The starting design was an antibody Fv directed at a MADS-box domain-containing protein from Euphyllophyta.

Target sequence: MRGHSGTYASGTMVRRKIKIKRIENATTRQVTFSKRRGGLIKKAHDLSVLCDADVAVIIFSSKGKLFHFANPRI

Starting design: VH: QVQLVQSGAEVKKPGSSVKVSCKASGGSFSIHSIGWVRQAPGQGLEWVGSVIPLIGLTNYARKFQGRVTITADKSSNIAYMELTSLRFEDTAVYYCARAPQYISGGVSEVSLHGLDVWGQGTTVTVSS VL: QSALTQPPSASGSPGQSVTISCTGTYNENVEYGYFSWYQQHAGKVPKLMIFEDSKRPSGVPDRFSGSKSGNTASLTVSGLQAEDEADYYCSSYVSGTSTVVFGGGTKLTVL

Folding the sequences together gives this model.
């Protein structure tokens, strides 16, 4: 069970709706990108396992890197 | 270590096409970004475009859009750059080069620039 | 095309330090990612000297250092040696277009 920071505790947590807006501070934007990228890929992996789905994720960073995940079937 | 070996020099007429090959030996490049960079005589380096063979993705510099096609054959470890409608100013040495990649936790991290391995270059001369 | 501006030349005496700048044009549609630096001796293929703004590949001496502030990257060559005489190019990723750009190059002369 994960800790609390955008967390998935032992029950469903409903976050207050947040206006999605570009993060202007470059350092904060990079830290957030790394954290959110990790969470997105974990959710993609979970979806592939839980629901027997074929999932691929391709993420381009503004720094000049590509992050690629696909379940083995693809 | 991995080496990139390019096809030989070409002499072409204006309006024709050229296709340059780039073969990796001593390793695979299918999981890397493969870039093409040219250098006209006495001039600087100019990025032409790239391919990421793993996902079949290409990107081209705006000035070459519509005239360049970059492809890769993953099974043979060969990348190609074809440039059409050749002009005198296309006379240059054309390099292929590889950017690094890393795999961590089932995730492939592909660098899109920072070219660490270079081919020997292919001289293309456009003359009448 | 590219808005990476380098001085066309730079010089220093053996043992001195030289800094080569590489400045990207500020534009609302252009965002520069990581910078890299290449060395090219006459008649040779380019060699990667700095990547990800400040990192050195294995085999590059620590007298080559890179830094970045805003859209300006800098290559500093300390303890100049005769073999450092070469052309130096900066390069960067442009996220808005998913492209790569090179600066115009700097000819470094060791006096």
């Amino acid at each position: 069970m994960r800790g609390h920071s955008g967390t998935y505790a032992s029950g469903t947590m409903v976050r207050r709706k947040i206006k999605i807006k570009r993060i202007e501070n470059a350092t904060t934007r990079q830290v957030t990108f790394s954290k959110r990228r990790g969470g997105l890929i974990k959710k993609a992996h979970d979806l592939s396992v839980l629901c027997d789905a074929d999932v691929a994720v391709i993420i381009f960073s503004s720094k000049g890197k590509l992050f690629h995940f696909a379940n083995p079937r693809i | 270590q991995v080496q990139l070996v390019q096809s030989g020099a070409e002499v072409k007429k204006p309006g024709s096409s050229v296709k340059v090959s780039c073969k990796a030996s001593g390793g695979s490049f299918s999981i890397h970004s493969i870039g093409w960079v040219r250098q006209a005589p006495g001039q600087g380096l100019e990025w032409v475009g790239s391919v990421i063979p793993l996902i079949g993705l290409t990107n081209y510099a705006r000035k070459f859009q519509g005239r360049v096609t970059i492809t890769a054959d993953k099974s043979s470890n060969i990348a190609y750059m074809e440039l059409t409608s050749l002009r005198f100013e296309d006379t240059a040495v054309y390099y292929c080069a590889r950017a690094p990649q890393y795999i961590s936790g089932g995730v492939s991290e592909v660098s899109l620039h920072g070219l660490d391995v270079w081919g020997q270059g292919t001289t293309v001369t456009v003359s009448s | 095309q590219s808005a990476l501006t380098q001085p066309p030349s730079a010089s220093g005496s053996p043992g001195q330090s030289v800094t080569i700048s590489c400045t990207g044009t500020y534009n609302e549609n252009v965002e520069y990612g990581y910078f890299s630096w290449y060395q090219q001796h006459a008649g040779k293929v380019p060699k990667l000297m700095i990547f990800e703004d400040s990192k050195r590949p294995s085999g590059v001496p620590d007298r080559f250092s890179g830094s970045k502030s805003g859209n300006t990257a800098s290559l500093t060559v300390s303890g100049l040696q005769a073999e450092d005489e070469a052309d130096y190019y900066c390069s960067s990723y442009v996220s808005g277009t998913s492209t790569v750009v090179f600066g115009g190059g700097t000819k470094l002369t060791v006096l």

Binder residues are marked HC (heavy chain) or LC (light chain), and numbering is sequential along each chain. Every structure here, and every gain, loss or tie, was computed rather than measured.

The Fv sat with CDR-H3 along a target strand and the loop leading into it. HC Ser108, Val110 and Leu112 made backbone hydrogen bonds to target His68, Leu66 and Gly64, respectively, and HC Val107 rested against target Ile41 and Phe67. From CDR-H2, HC Leu54, Ile55 and Leu57 covered target His68, Ile58 and Phe60. LC Tyr34, Tyr93 and Ser95 cradled target Ser62 to Gly64. Salt bridges joined HC Glu109 and LC Glu52 to target Lys65, and LC Glu31 to target Arg22 and Arg29.

## Step 1: HC 55 and 111, LC 34

With HC Ile55Leu, HC Ser111Lys and LC Tyr34Arg, the design ranked far below the parent sequence in predicted binding. It could not be placed reliably on the target. HC Ser111 had lain near target Lys65, and LC Tyr34 against target Lys63, so the new positive charges may have been repelled. The HC swap beside target Ile58 could also have contributed.

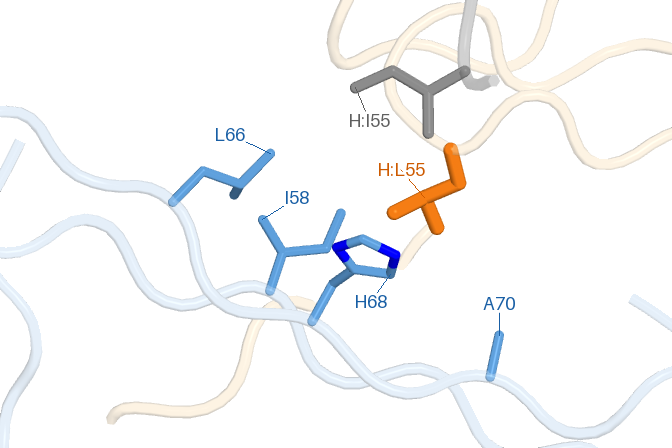
HC Ile55Leu near target Ile58, Leu66 and His68, with the old side chain gray, the new one orange and target residues blue. In every panel, a dashed line is a polar contact in that particular model; the discussion ignores those that don't recur across predictions.

## Step 2: HC 57

HC Leu57Tyr was modeled next, and it appeared to leave binding essentially unaffected. Tyrosine leaned on target Phe60 as leucine had, suggesting room for a ring. New contacts from HC Ile55 to target His68 and from HC Glu109 to target Lys65 brought no clear benefit, and the swap was not kept.

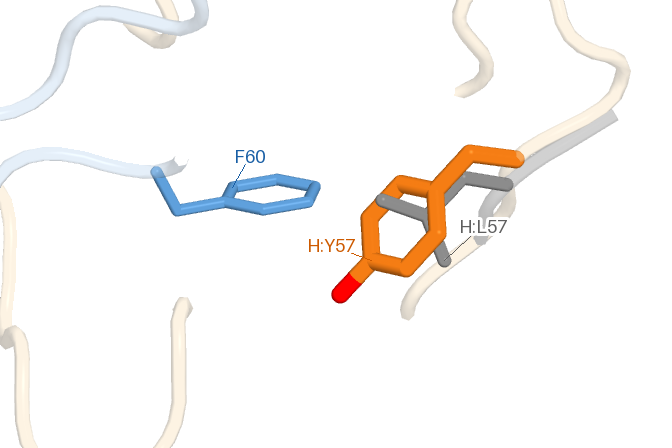
HC Leu57Tyr beside target Phe60.

## Step 3: HC 108 and 112, LC 31

HC Ser108Gly, HC Leu112Phe and LC Glu31Tyr greatly weakened predicted binding. No dependable bound structure emerged. Glycine may have loosened the backbone paired with target His68, phenylalanine may have crowded target Phe60 and Gly64, and a neutral tyrosine could not replace the salt bridges to the target arginines.

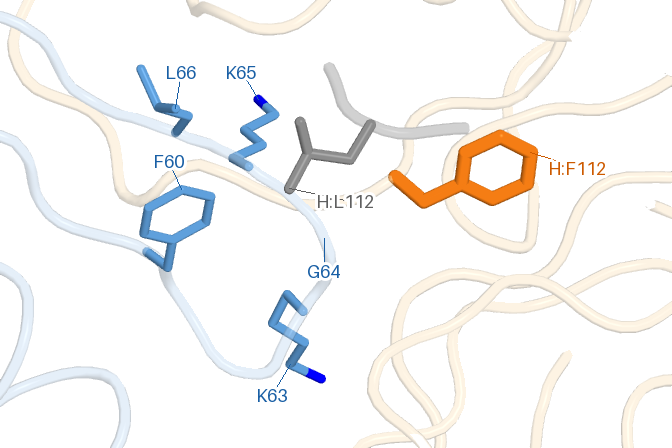
HC Leu112Phe laid onto the parent's pose, among target Phe60, Gly64, Lys65 and Leu66.

## Step 4: HC 110

Where HC Val110Trp was made, computed affinity fell. Valine had met target Leu66 through both backbone and side chain, whereas the variant's placement was uncertain. A small branched residue suits an extended strand, and the indole was plausibly too large for this site.

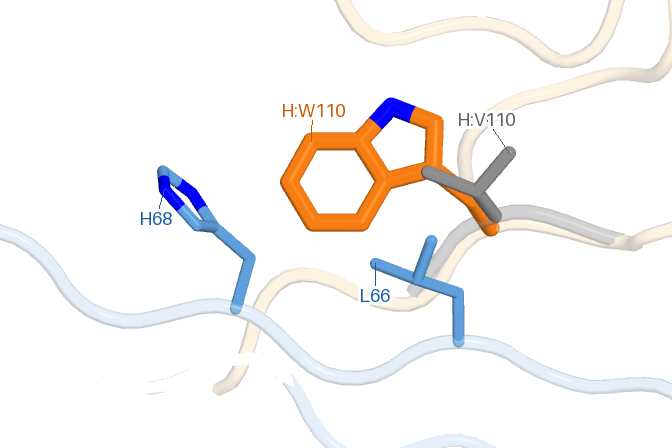
HC Val110Trp beside target Leu66 and His68.

## Step 5: HC 54 and 57, LC 95

With the parent sequence as the baseline, HC Leu54Ile, HC Leu57Glu and LC Ser95Asn kept predicted affinity about level. The isoleucine only grazed target His68, where leucine had made fuller contact. Glutamate still lay against target Phe60, presumably through its methylene groups, and asparagine still met target Ser62. These sites seemed tolerant, although opposing effects may have canceled. None of the swaps was retained.

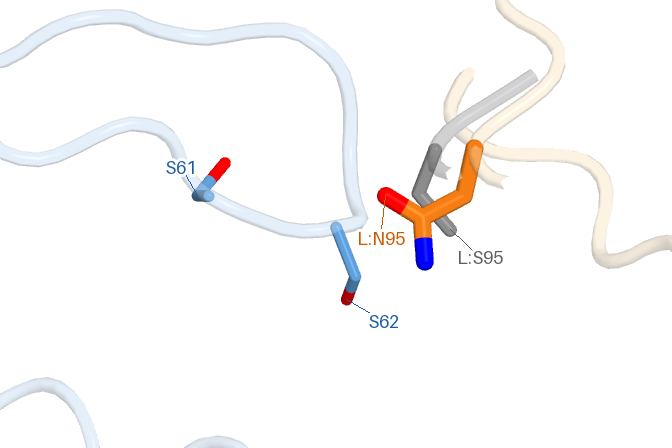
LC Ser95Asn beside target Ser61 and Ser62.

## Step 6: LC 95

With LC Ser95Leu, the design was predicted to rank below the parent sequence as a binder. Serine had sat against target Ser62, and no trustworthy arrangement was found for leucine. A larger, greasy side chain may have fitted this polar loop poorly.

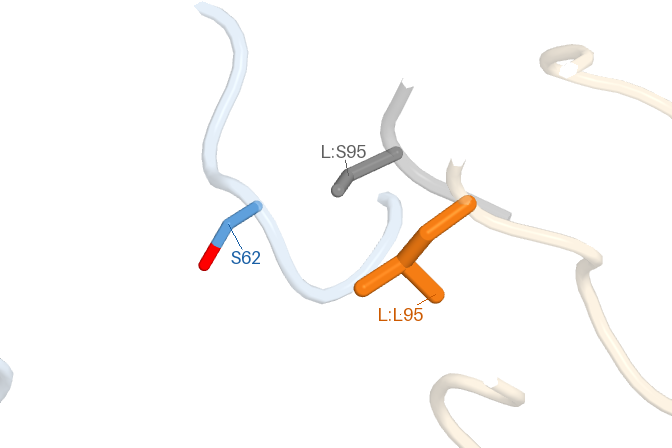
LC Ser95Leu beside target Ser62.

## Step 7: LC 33

The swap modeled here was LC Gly33Gln, and it appeared to impair binding severely. Glycine had only brushed target Ser62 and Lys63, and the variant's contacts could not be established. Perhaps there was no room for glutamine, or CDR-L1 needed glycine's backbone freedom to position LC Tyr34.

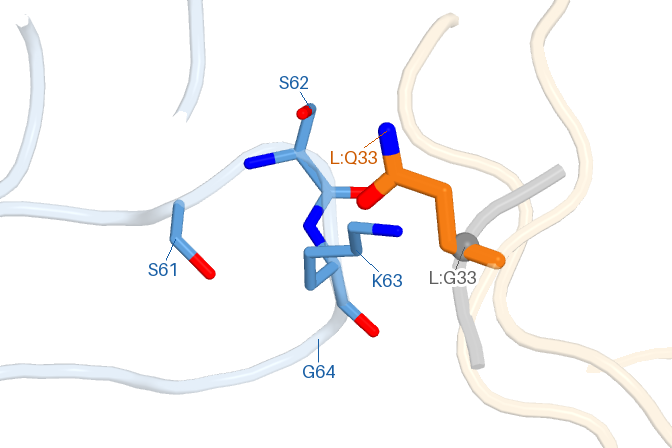
LC Gly33Gln laid onto the parent's pose, near target Ser61 to Gly64.

## Step 8: HC 106

HC Gly106Ala strengthened predicted binding. Glycine had skimmed target His68 and Phe69, while alanine settled against Phe69. The added methyl group probably supplied a small hydrophobic contact. This variant became the parent sequence.

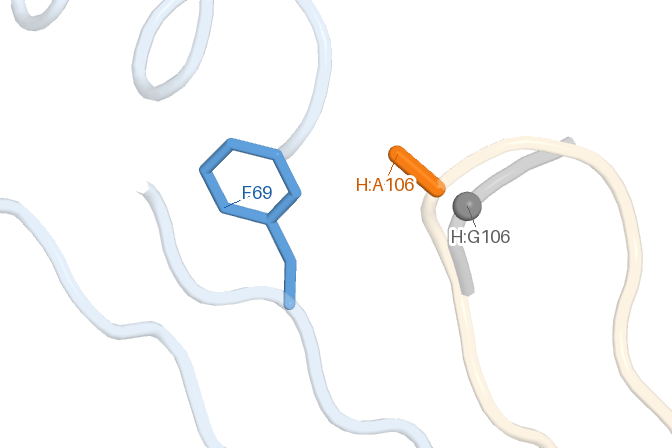
HC Gly106Ala beside target Phe69.

## Step 9: LC 93

Where LC Tyr93Phe was made, modeled affinity was roughly preserved. Both rings covered target Ser62, Lys63 and Gly64, so the hydroxyl seemed dispensable. HC Leu112 lost a contact with target Leu66 at no evident cost. The parent sequence kept its tyrosine.

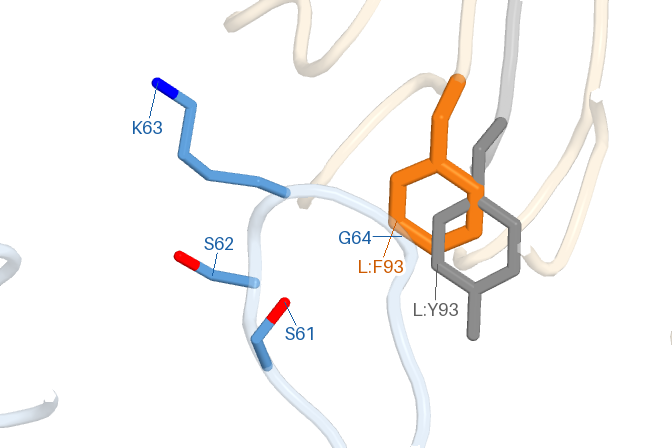
LC Tyr93Phe beside target Ser62, Lys63 and Gly64.

## Step 10: HC 106 and 112, LC 34

Relative to the parent sequence, HC Ala106Gln, HC Leu112Tyr and LC Tyr34Lys sharply lowered expected affinity. The complex was too uncertain to interpret. HC Leu112 had nestled among target Phe60, Gly64, Lys65 and Leu66, where tyrosine may not have fitted. The new lysine also risked repulsion from target Lys63, and a polar glutamine replaced the methyl against target Phe69.

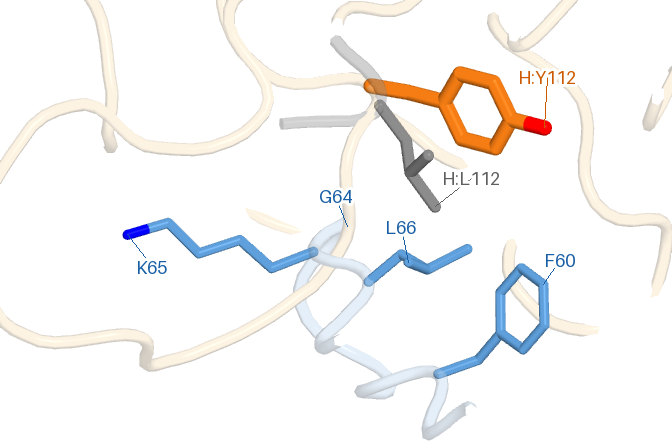
HC Leu112Tyr laid onto the parent's pose, among target Phe60, Gly64, Lys65 and Leu66.

## Step 11: HC 54 and 112, LC 34

With HC Leu54Ile, HC Leu112Phe and LC Tyr34Thr, predicted binding ranked far below that of the parent sequence. No convincing binding mode remained. The isoleucine had been tolerated in step 5, so suspicion fell on the extra bulk near target Phe60 and the loss of the ring against target Lys63, though neither was tested alone.

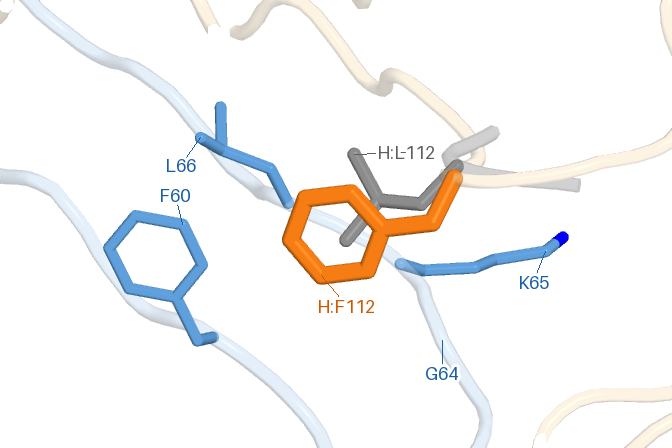
HC Leu112Phe among target Phe60, Gly64, Lys65 and Leu66.

## Step 12: HC 106 and 113, LC 95

HC Ala106Gly, HC His113Asp and LC Ser95Pro were modeled together, and they appeared to enhance binding greatly. All three were carried into the new parent sequence.

The return to glycine gave up the close contact with target Phe69. Aspartate, like histidine, scarcely reached target Gly64, and proline kept serine's contact with target Ser62. Elsewhere, HC Ile52 gained contact with target Leu66, and HC Glu109 and LC Tyr34 settled against target Lys65. HC Leu112 drew away from that lysine, and LC Tyr93 from target Ser62.

Proline may have stiffened CDR-L3 in a useful shape, and aspartate may have complemented the positive charge around target Lys63 and Lys65. The contacts did not settle the cause, and no single swap could be credited.

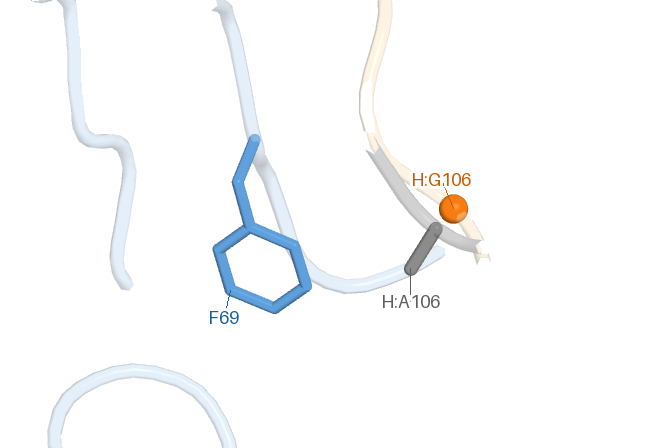
HC Ala106Gly beside target Phe69.

## Step 13: HC 108 and 110, LC 93

HC Ser108Ile, HC Val110Ile and LC Tyr93Leu weakened computed binding by a wide margin. The backbone bonds to target His68 and Leu66 survived, and HC Ser111 gained a hydrogen bond to target Lys65. However, LC Leu93 did not reach target Lys63 as the ring had. HC Ile52 also lost target Phe60 and Leu66, and HC Leu112 lost target Phe60. Backbone pairing was apparently insufficient without the surrounding side-chain fit.

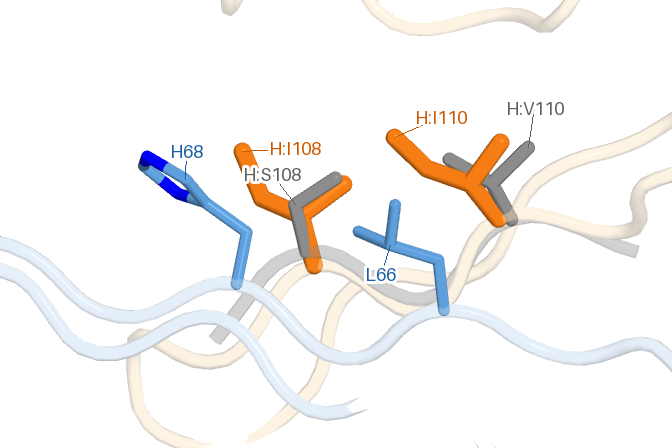
HC Val110Ile and HC Ser108Ile beside target Leu66 and His68.

## Step 14: HC 110 and 111, LC 52

Where HC Val110Lys, HC Ser111Arg and LC Glu52Asp were made, predicted affinity dropped steeply. The variant had no well-defined position on the target. The HC swaps removed the valine against target Leu66 and added positive charge near target Lys65, while the shorter LC aspartate may have struggled to keep the salt bridge to that lysine.

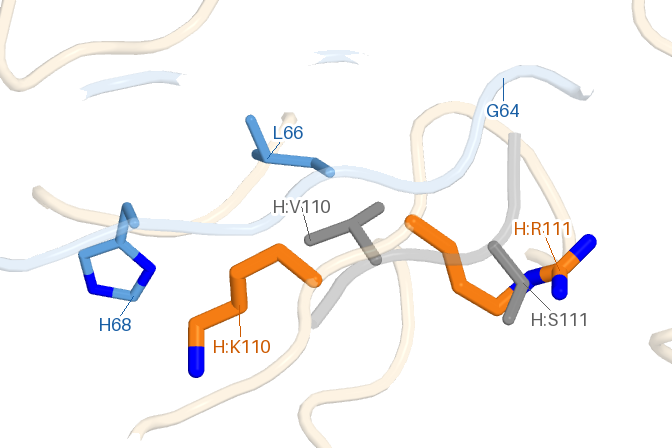
HC Val110Lys and HC Ser111Arg near target Gly64, Leu66 and His68.

## Step 15: HC 54

Against the parent sequence, HC Leu54Phe held modeled affinity near baseline. The ring kept the contact with target His68 and extended to target Ile58, while LC Tyr34 lost touch with target Lys65. The site seemed to accept several hydrophobic shapes, and leucine stayed.

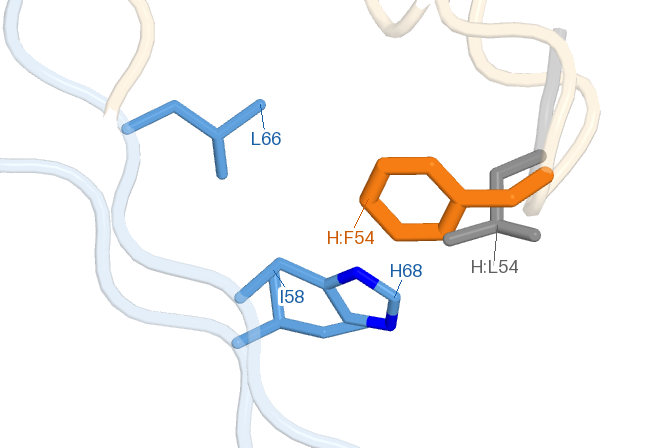
HC Leu54Phe near target Ile58, Leu66 and His68.

## Step 16: HC 111, LC 34 and 95

With HC Ser111Arg, LC Tyr34Phe and LC Pro95Phe, the design was expected to rank far below the parent sequence as a binder. Its contacts could not be assigned with confidence. Arginine again put positive charge near the target lysines, and phenylalanine in place of proline brought bulk beside target Ser62, recalling step 6. Any cost of removing the LC Tyr34 hydroxyl could not be separated from these.

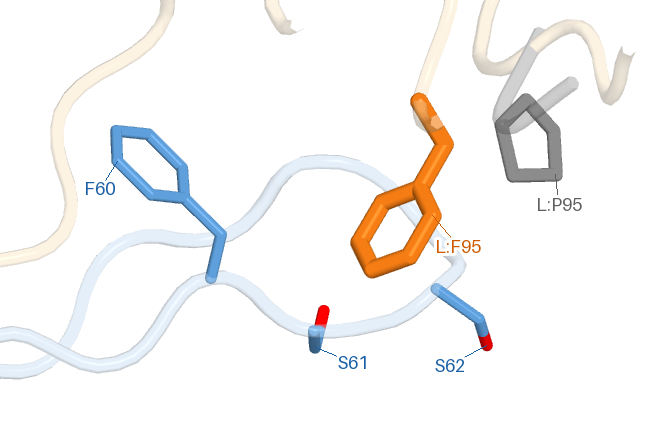
LC Pro95Phe near target Phe60, Ser61 and Ser62.

## Step 17: HC 54 and 110, LC 93

The modeled combination of HC Leu54Ser, HC Val110Gln and LC Tyr93Ser appeared to impair binding severely. The old side chains had covered target His68, Leu66, and Lys63 with Gly64, respectively. Their polar replacements probably buried less nonpolar surface, although there was no reliable structure to confirm it.

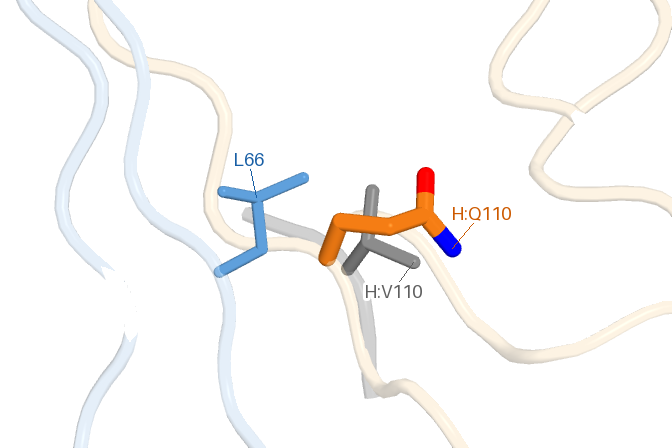
HC Val110Gln beside target Leu66.

## The resulting design

The best design came from step 12: VH: QVQLVQSGAEVKKPGSSVKVSCKASGGSFSIHSIGWVRQAPGQGLEWVGSVIPLIGLTNYARKFQGRVTITADKSSNIAYMELTSLRFEDTAVYYCARAPQYISGGVSEVSLDGLDVWGQGTTVTVSS VL: QSALTQPPSASGSPGQSVTISCTGTYNENVEYGYFSWYQQHAGKVPKLMIFEDSKRPSGVPDRFSGSKSGNTASLTVSGLQAEDEADYYCSSYVPGTSTVVFGGGTKLTVL

It differed from the start only by HC His113Asp and LC Ser95Pro. It was predicted to bind far better, with moderate confidence in the modeled interface.

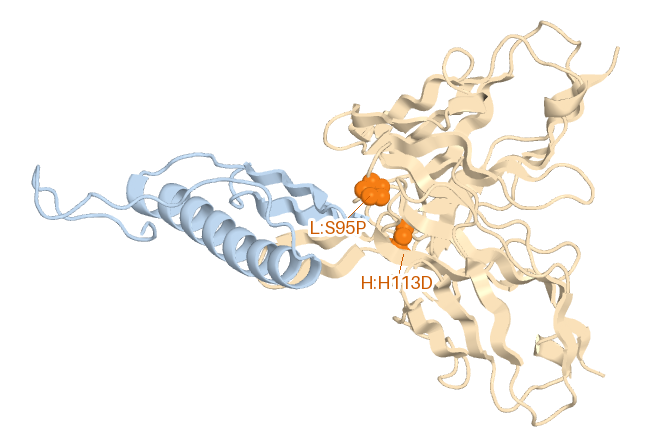
The whole final complex, with the target pale blue, the binder pale orange, and HC His113Asp and LC Ser95Pro as orange spheres.

## What the predictions favored

The predictions favored a CDR-H3 backbone paired with target Gly64, Leu66 and His68, supported by compact hydrophobic side chains at HC Val110 and Leu112. HC Val107 and Ile52 added nonpolar contacts but were never varied. HC 54 and 57 were more forgiving.

Around target Ser62 to Lys65, the preferred set was LC Gly33, LC Tyr34, an aromatic ring at LC 93 and a compact residue at LC 95, best of all proline together with HC Asp113. The acids HC Glu109 and LC Glu52 engaged target Lys65. Alanine at HC 106 helped alone and remained untested with the final pair of swaps.

The clearest things to avoid, each tested singly, were tryptophan at HC 110, glutamine at LC 33 and leucine at LC 95. Combined swaps argued less directly against aromatic residues at HC 112, removal of either LC ring, and added positive charge near target Lys63 and Lys65.